A nanobody against a Nakamurella exonuclease

The surface that the nanobody covered on its target, an exonuclease from Nakamurella, combined a helical face, bearing both acidic and hydrophobic side chains, with an exposed strand and nearby arginines. Structures and binding effects alike were computed, and none was measured. Residues were numbered sequentially along each chain, without an antibody numbering scheme.

Target sequence: MRADLPGARTRAEQFDQAVLDAAAEMELRWPKDIASIDFAVDDVPPVPAGPIVPHQDIVLDGGVPLTRFTPPGVDSRGRATRARIVVYRRPLELRAGDSGDLADLVAEVLAEQISAVLGGGDAG

Starting nanobody: QVQLVESGGGLVRPGGSLRLSCAASGSIFDIYSMGWYRQAPGKQRELVARIKNDGSTNYADSVKGRFTISRDNAKNAVYLQMNSLKPEDTAVYYCNAFIRNGRLETYWGQGTQVTVSS

A model of the two together, with the target as the first chain:
Amino acid sequence: MRADLPGARTRAEQFDQAVLDAAAEMELRWPKDIASIDFAVDDVPPVPAGPIVPHQDIVLDGGVPLTRFTPPGVDSRGRATRARIVVYRRPLELRAGDSGDLADLVAEVLAEQISAVLGGGDAG
Amino acid sequence: QVQLVESGGGLVRPGGSLRLSCAASGSIFDIYSMGWYRQAPGKQRELVARIKNDGSTNYADSVKGRFTISRDNAKNAVYLQMNSLKPEDTAVYYCNAFIRNGRLETYWGQGTQVTVSS
């Protein structure tokens, strides 16, 4: 593993670090559940075929996905897959101001996503 | 593509030692953190130890003072030195990493069995 230089980060690296820090914070809040959830970062959400309907598996702002949860399942080869949250970088960067605002926003949105999926459909 | 390969598991008597290794292989990538989780039969997977790219470490309370995580940047490897092993340490140990290879995402190894038994 190659150590990065302290303090010398690109914006994408800063975003990735915010996600890691938020994931660590979520592990403190939901220690049993976070070990079962994988994380990824994509730059942009997929282009939808039509309007996205609000759902517990997606955190939306103004119709734009900020995060997306995929439940555990089975892939096309019959192998078990783990639960996953994808965090979308550009929508969150556009909504944040400085890097301190970005870290807070990422943590808030990630907490919202996890709460939604663990709380499972309130009054339907 | 990036793969995590674990080794070093086995059968050991209580009080014994084992050293787990995990190496990341593949093309050019950035490793942000690496760690070890474990899962005993009938229990949930739990964090054992993690080391970040700045060298900072985090340990589960149940292993503090007995286990030491370390990394070798030249080999893209992480190690878990496990001393004073107890039957309660029996589990499958999984290497975990957050790696940027085009995108940041979680990676897991296949797991290596550690059995501590008389």

In the starting model, CDR3 ran alongside the strand containing target Phe39 and Val41, while CDR1 faced the helix containing target Glu13, Asp16 and Leu20. Each mutant was compared with the parent sequence, meaning the best design up to that point.

The R103H mutant's affinity was estimated to be lower than that of the parent sequence. In CDR3, Arg103 had formed a salt bridge with target Asp42, despite lying near the like charge of target Arg84. Histidine, shorter and mostly neutral, only grazed target Val41 and Asp42, so the lost bridge probably outweighed any relief from repulsion.

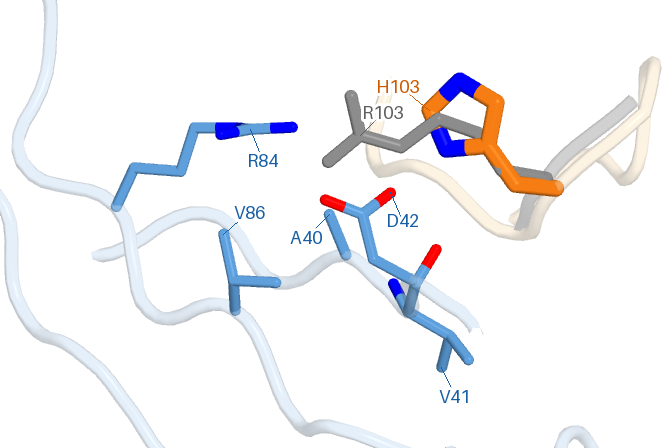
R103H near target Asp42 and Arg84, with the old side chain in gray, the new one in orange and target residues in blue. In every panel, a dashed line is a polar contact in that particular model; the text counts only contacts that most of the models share.

For F98T, predicted binding fell sharply. Phe98 of CDR3 had rested against target Leu20 and Phe39, a hydrophobic patch spanning helix and strand. With threonine, which is polar and branched at its beta carbon, the binder could not be placed reliably.

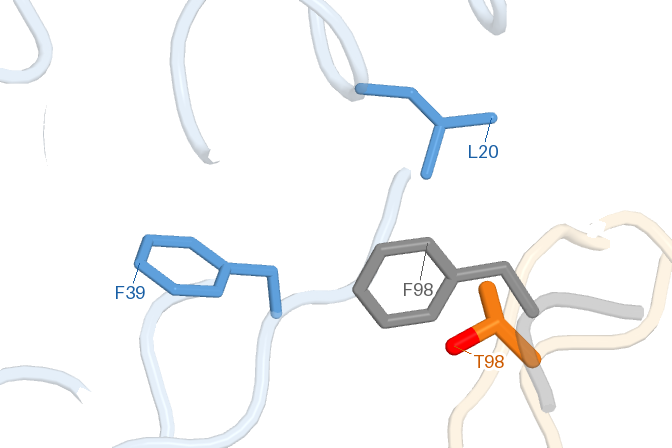
F98T beside target Leu20 and Phe39.

Carrying F98A, the binder was about unchanged in predicted binding. Alanine kept the contact with target Leu20 but not Phe39, and some contacts shifted elsewhere. The aromatic ring thus appeared dispensable, suggesting that threonine had suffered from its shape or polarity more than its small size.

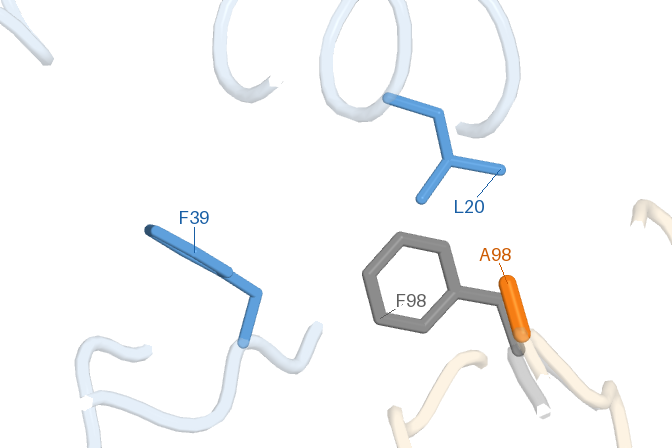
F98A beside target Leu20 and Phe39.

Against the parent sequence, F98R lost heavily on predicted affinity. No dependable model of the complex emerged, plausibly because a long, charged side chain was costly to bury against target Leu20 and Phe39.

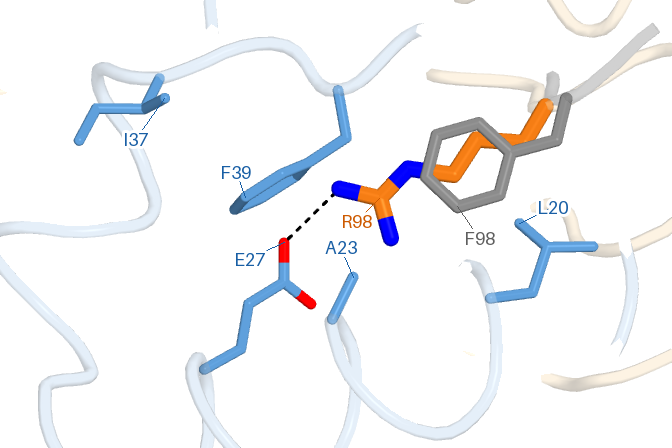
F98R with target Leu20, Glu27 and Phe39.

The affinity of L104Y was estimated to be far below that of the parent sequence. Leu104 of CDR3 had nestled against target Asp16 and Val41, its backbone hydrogen-bonded to that of Val41. The mutant's placement was uncertain, but a bulky ring may have disturbed this close pairing.

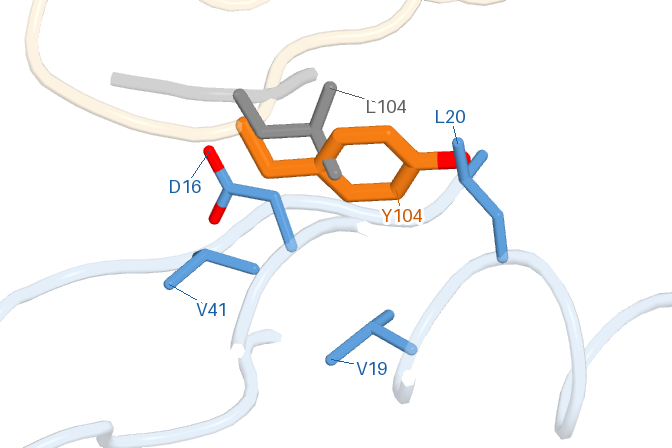
L104Y, laid onto the earlier design's pose, with target Asp16, Leu20 and Val41.

Predicted binding also dropped steeply for L104I, which gave no trustworthy arrangement. Isoleucine matches leucine in size and hydrophobicity but branches nearer the backbone. Together with the tyrosine result, this suggested that the space beside target Asp16 and Val41 selected for shape.

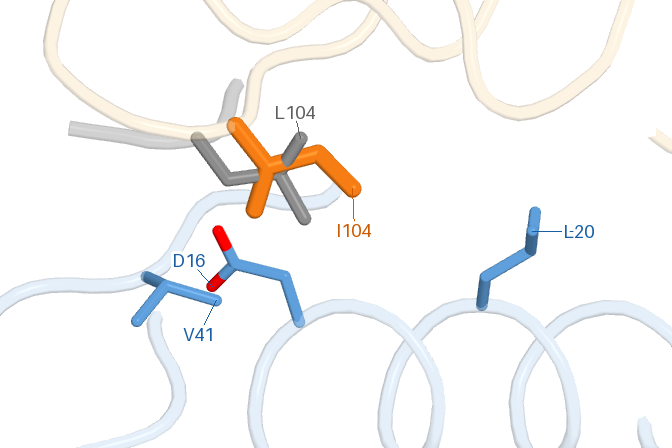
L104I with target Asp16, Leu20 and Val41.

With E105Y, the binder was severely impaired in predicted binding. Glu105 of CDR3 had lain against target Ala40 and formed a salt bridge with target Arg84. Tyrosine removed the charge and added bulk, either of which might explain why the binder found no settled position.

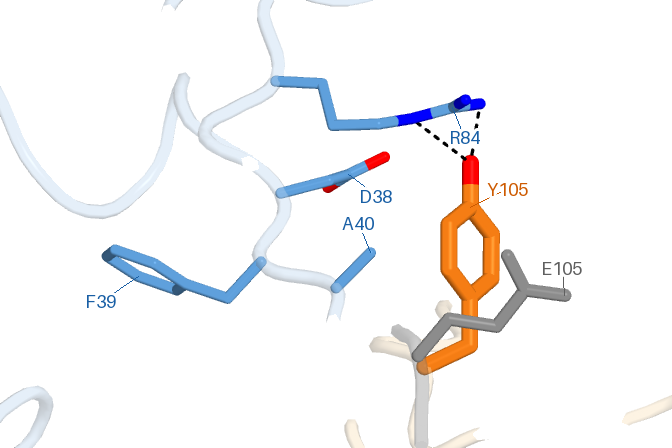
E105Y with target Ala40 and Arg84.

T106Y lost to the parent sequence on predicted affinity. Thr106 of CDR3 had touched target Asp38 and bonded to the backbone of target Phe39 through both its own backbone and its hydroxyl. Tyrosine contacted both residues and kept the backbone pairing, but lacked the side-chain bond. New contacts elsewhere, including a salt bridge from binder Arg50 to target Glu27, evidently did not compensate.

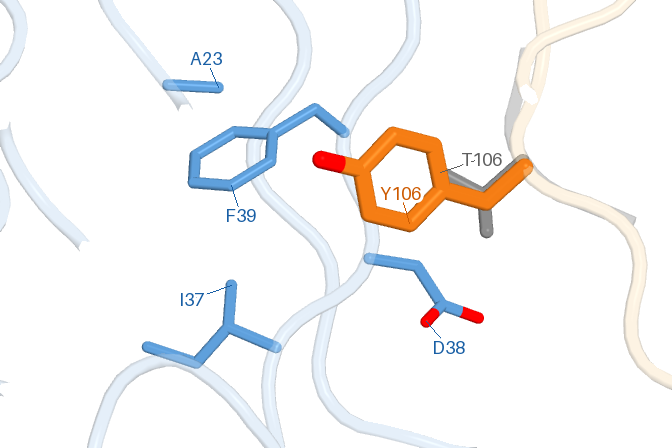
T106Y with target Ile37, Asp38 and Phe39.

The R100Y mutant's affinity was estimated to be much lower than that of the parent sequence. Arg100 of CDR3 had touched target Ala12 and formed a salt bridge with target Asp16. The mutant could not be positioned with confidence, perhaps because a neutral ring could not replace that charge pairing on an acidic helix.

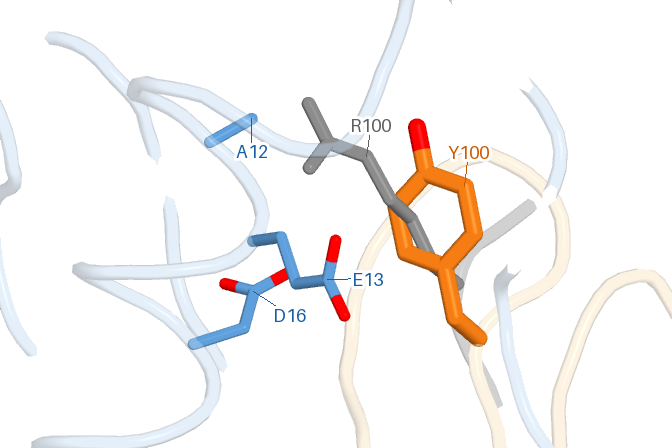
R100Y with target Ala12, Glu13 and Asp16.

For T106V, predicted binding was down by a wide margin, and the modelled complex was unreliable. Valine closely mimics threonine but has a methyl in place of the hydroxyl, which again implicated the side-chain bond to the backbone of target Phe39. Tyrosine's additional contacts may have softened the same loss.

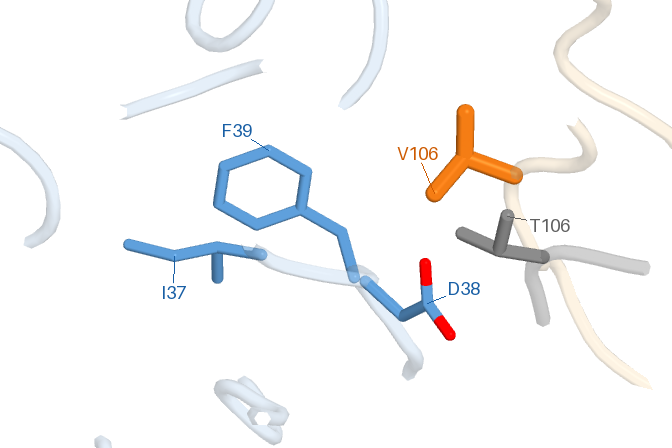
T106V with target Ile37, Asp38 and Phe39.

Carrying R103A, the binder was greatly impaired in predicted binding and had no well-defined placement. Alanine could offer neither arginine's salt bridge to target Asp42 nor, presumably, the light contact that histidine had retained.

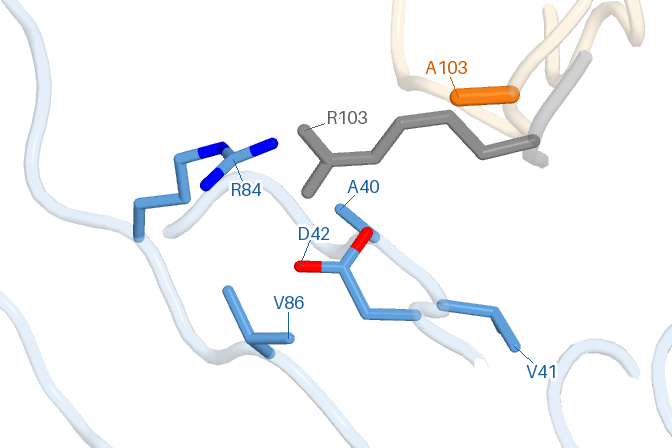
R103A with target Val41, Asp42 and Arg84.

N53S roughly tied with the parent sequence on predicted affinity. Asn53 of CDR2 had only brushed target Ala3, and serine made no persistent contact, so this peripheral position seemed to contribute little.

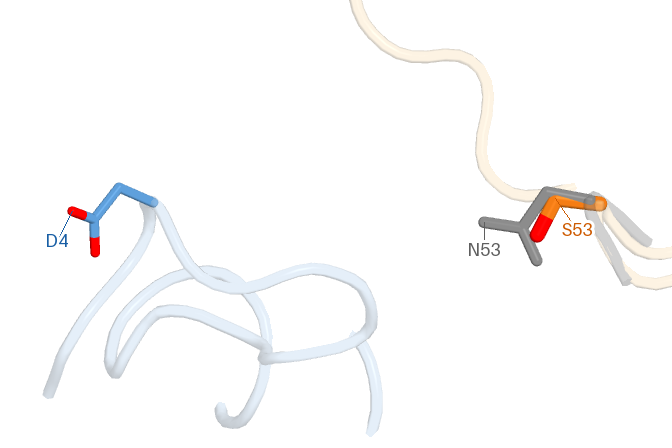
N53S with target Asp4.

The affinity of R103N was estimated to be below that of the parent sequence. Asparagine made only glancing contact with target Val41, Asp42 and Asp43. As with histidine, a polar side chain seemed to preserve more than alanine did without replacing the salt bridge.

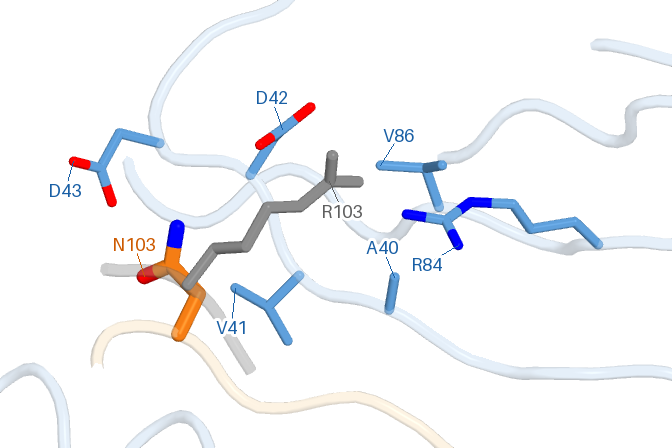
R103N with target Asp42, Asp43 and Arg84.

Predicted binding declined sharply for F98I, and no convincing complex was obtained. Hydrophobicity alone was therefore insufficient beside target Leu20 and Phe39. Since alanine had been tolerated while threonine and isoleucine had not, beta branching was a likely liability, separate from the length and charge of arginine.

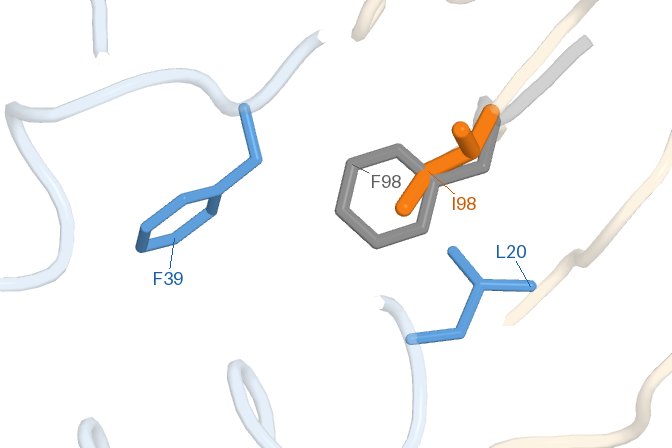
F98I beside target Leu20 and Phe39.

With D30K, the binder was improved in predicted binding. Asp30 of CDR1 had placed a negative charge near target Glu13, whereas lysine formed a salt bridge with it, probably turning repulsion into attraction. Binder Tyr37 also gained contact with target Glu27, while binder Arg100 lost contact with target Ala12. This mutant became the parent sequence.

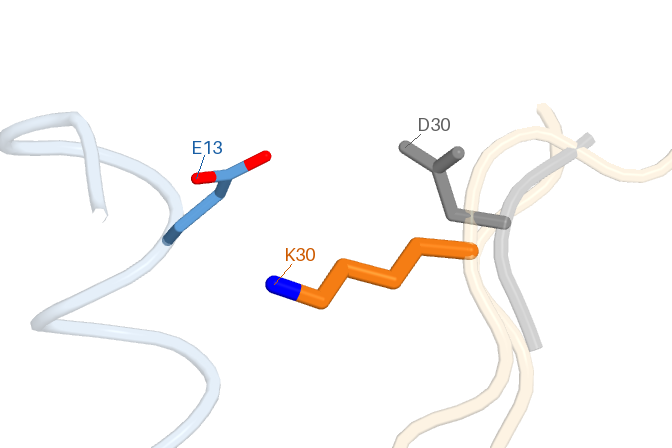
D30K beside target Glu13.

Against this new parent sequence, L104I again lost heavily on predicted affinity. The binder's position was once more unresolved, suggesting that better charge pairing in CDR1 could not rescue a poor fit beside target Val41.

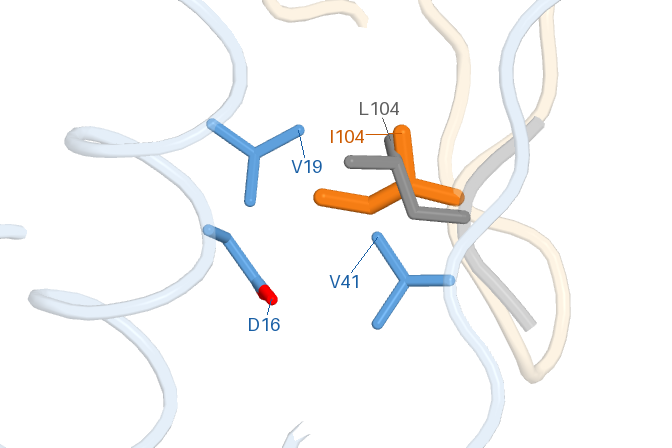
L104I with target Asp16, Val19 and Val41.

The N58V mutant's affinity was estimated to be higher than that of the parent sequence. Neither asparagine nor valine at this CDR2 position touched the target consistently, so direct contacts did not explain the gain. Binder Leu104 newly reached target Leu20, which might reflect an indirect adjustment. The edit was carried forward alongside D30K.

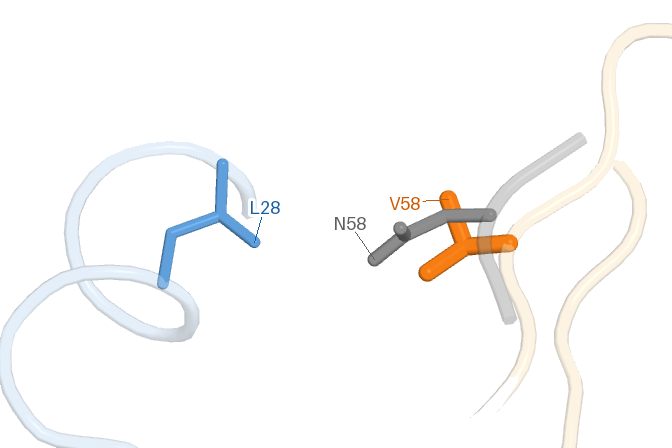
N58V with target Leu28.

For E105Q, predicted binding fell far below that of the parent sequence. Glutamine still lay against target Ala40, but its link to target Arg84 was a hydrogen bond instead of a salt bridge, and binder Leu104 lost contact with target Leu20. Because glutamine nearly matches glutamate in shape, the missing charge was the likeliest cause, consistent with the tyrosine result.

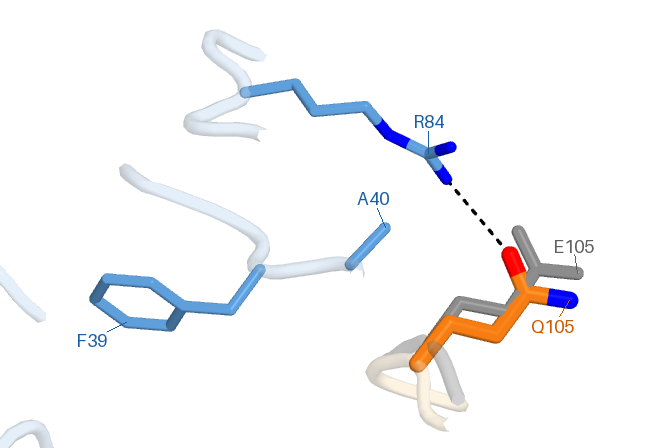
E105Q with target Phe39, Ala40 and Arg84.

The best design overall carried D30K and N58V. It was predicted to bind far better than the starting nanobody, and its interface was modelled with confidence.

Final nanobody: QVQLVESGGGLVRPGGSLRLSCAASGSIFKIYSMGWYRQAPGKQRELVARIKNDGSTVYADSVKGRFTISRDNAKNAVYLQMNSLKPEDTAVYYCNAFIRNGRLETYWGQGTQVTVSS

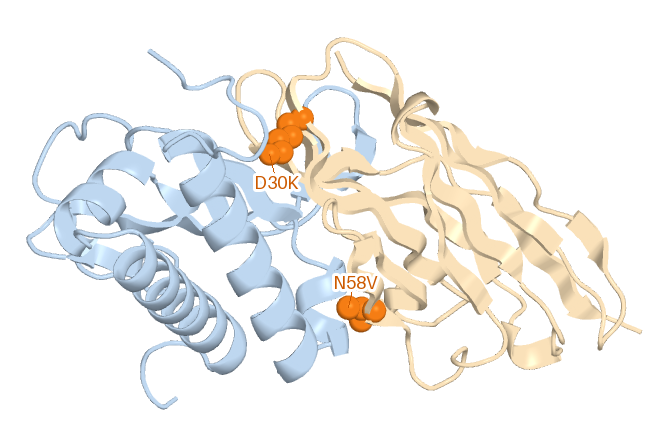
The whole final complex, with the target in pale blue, the binder in pale orange and the side chains changed by D30K and N58V as orange spheres.

Taken together, the predictions favored a binder whose CDR3 paired with the target strand, with leucine at position 104 against target Val41 and threonine at 106 offering its hydroxyl to the backbone of target Phe39. Around this core they favored complementary charges: binder Lys30, Arg100 and Arg103 for target Glu13, Asp16 and Asp42 respectively, and binder Glu105 for target Arg84. Position 98 accepted phenylalanine or alanine beside target Leu20, and valine was preferred to asparagine at 58 for unclear reasons. Binder Tyr32, Tyr37, Lys52 and Trp108 made polar contacts with target Asp16, Glu27, Asp21 and Asp38 respectively in the final model, but went untested. The predictions argued against an acid facing target Glu13, neutral replacements for the CDR3 salt bridges, beta branching at 98 or 104, arginine at 98, and tyrosine at 104 or 106. Along the paired strand, even edits as conservative as L104I, E105Q and T106V carried a large predicted cost.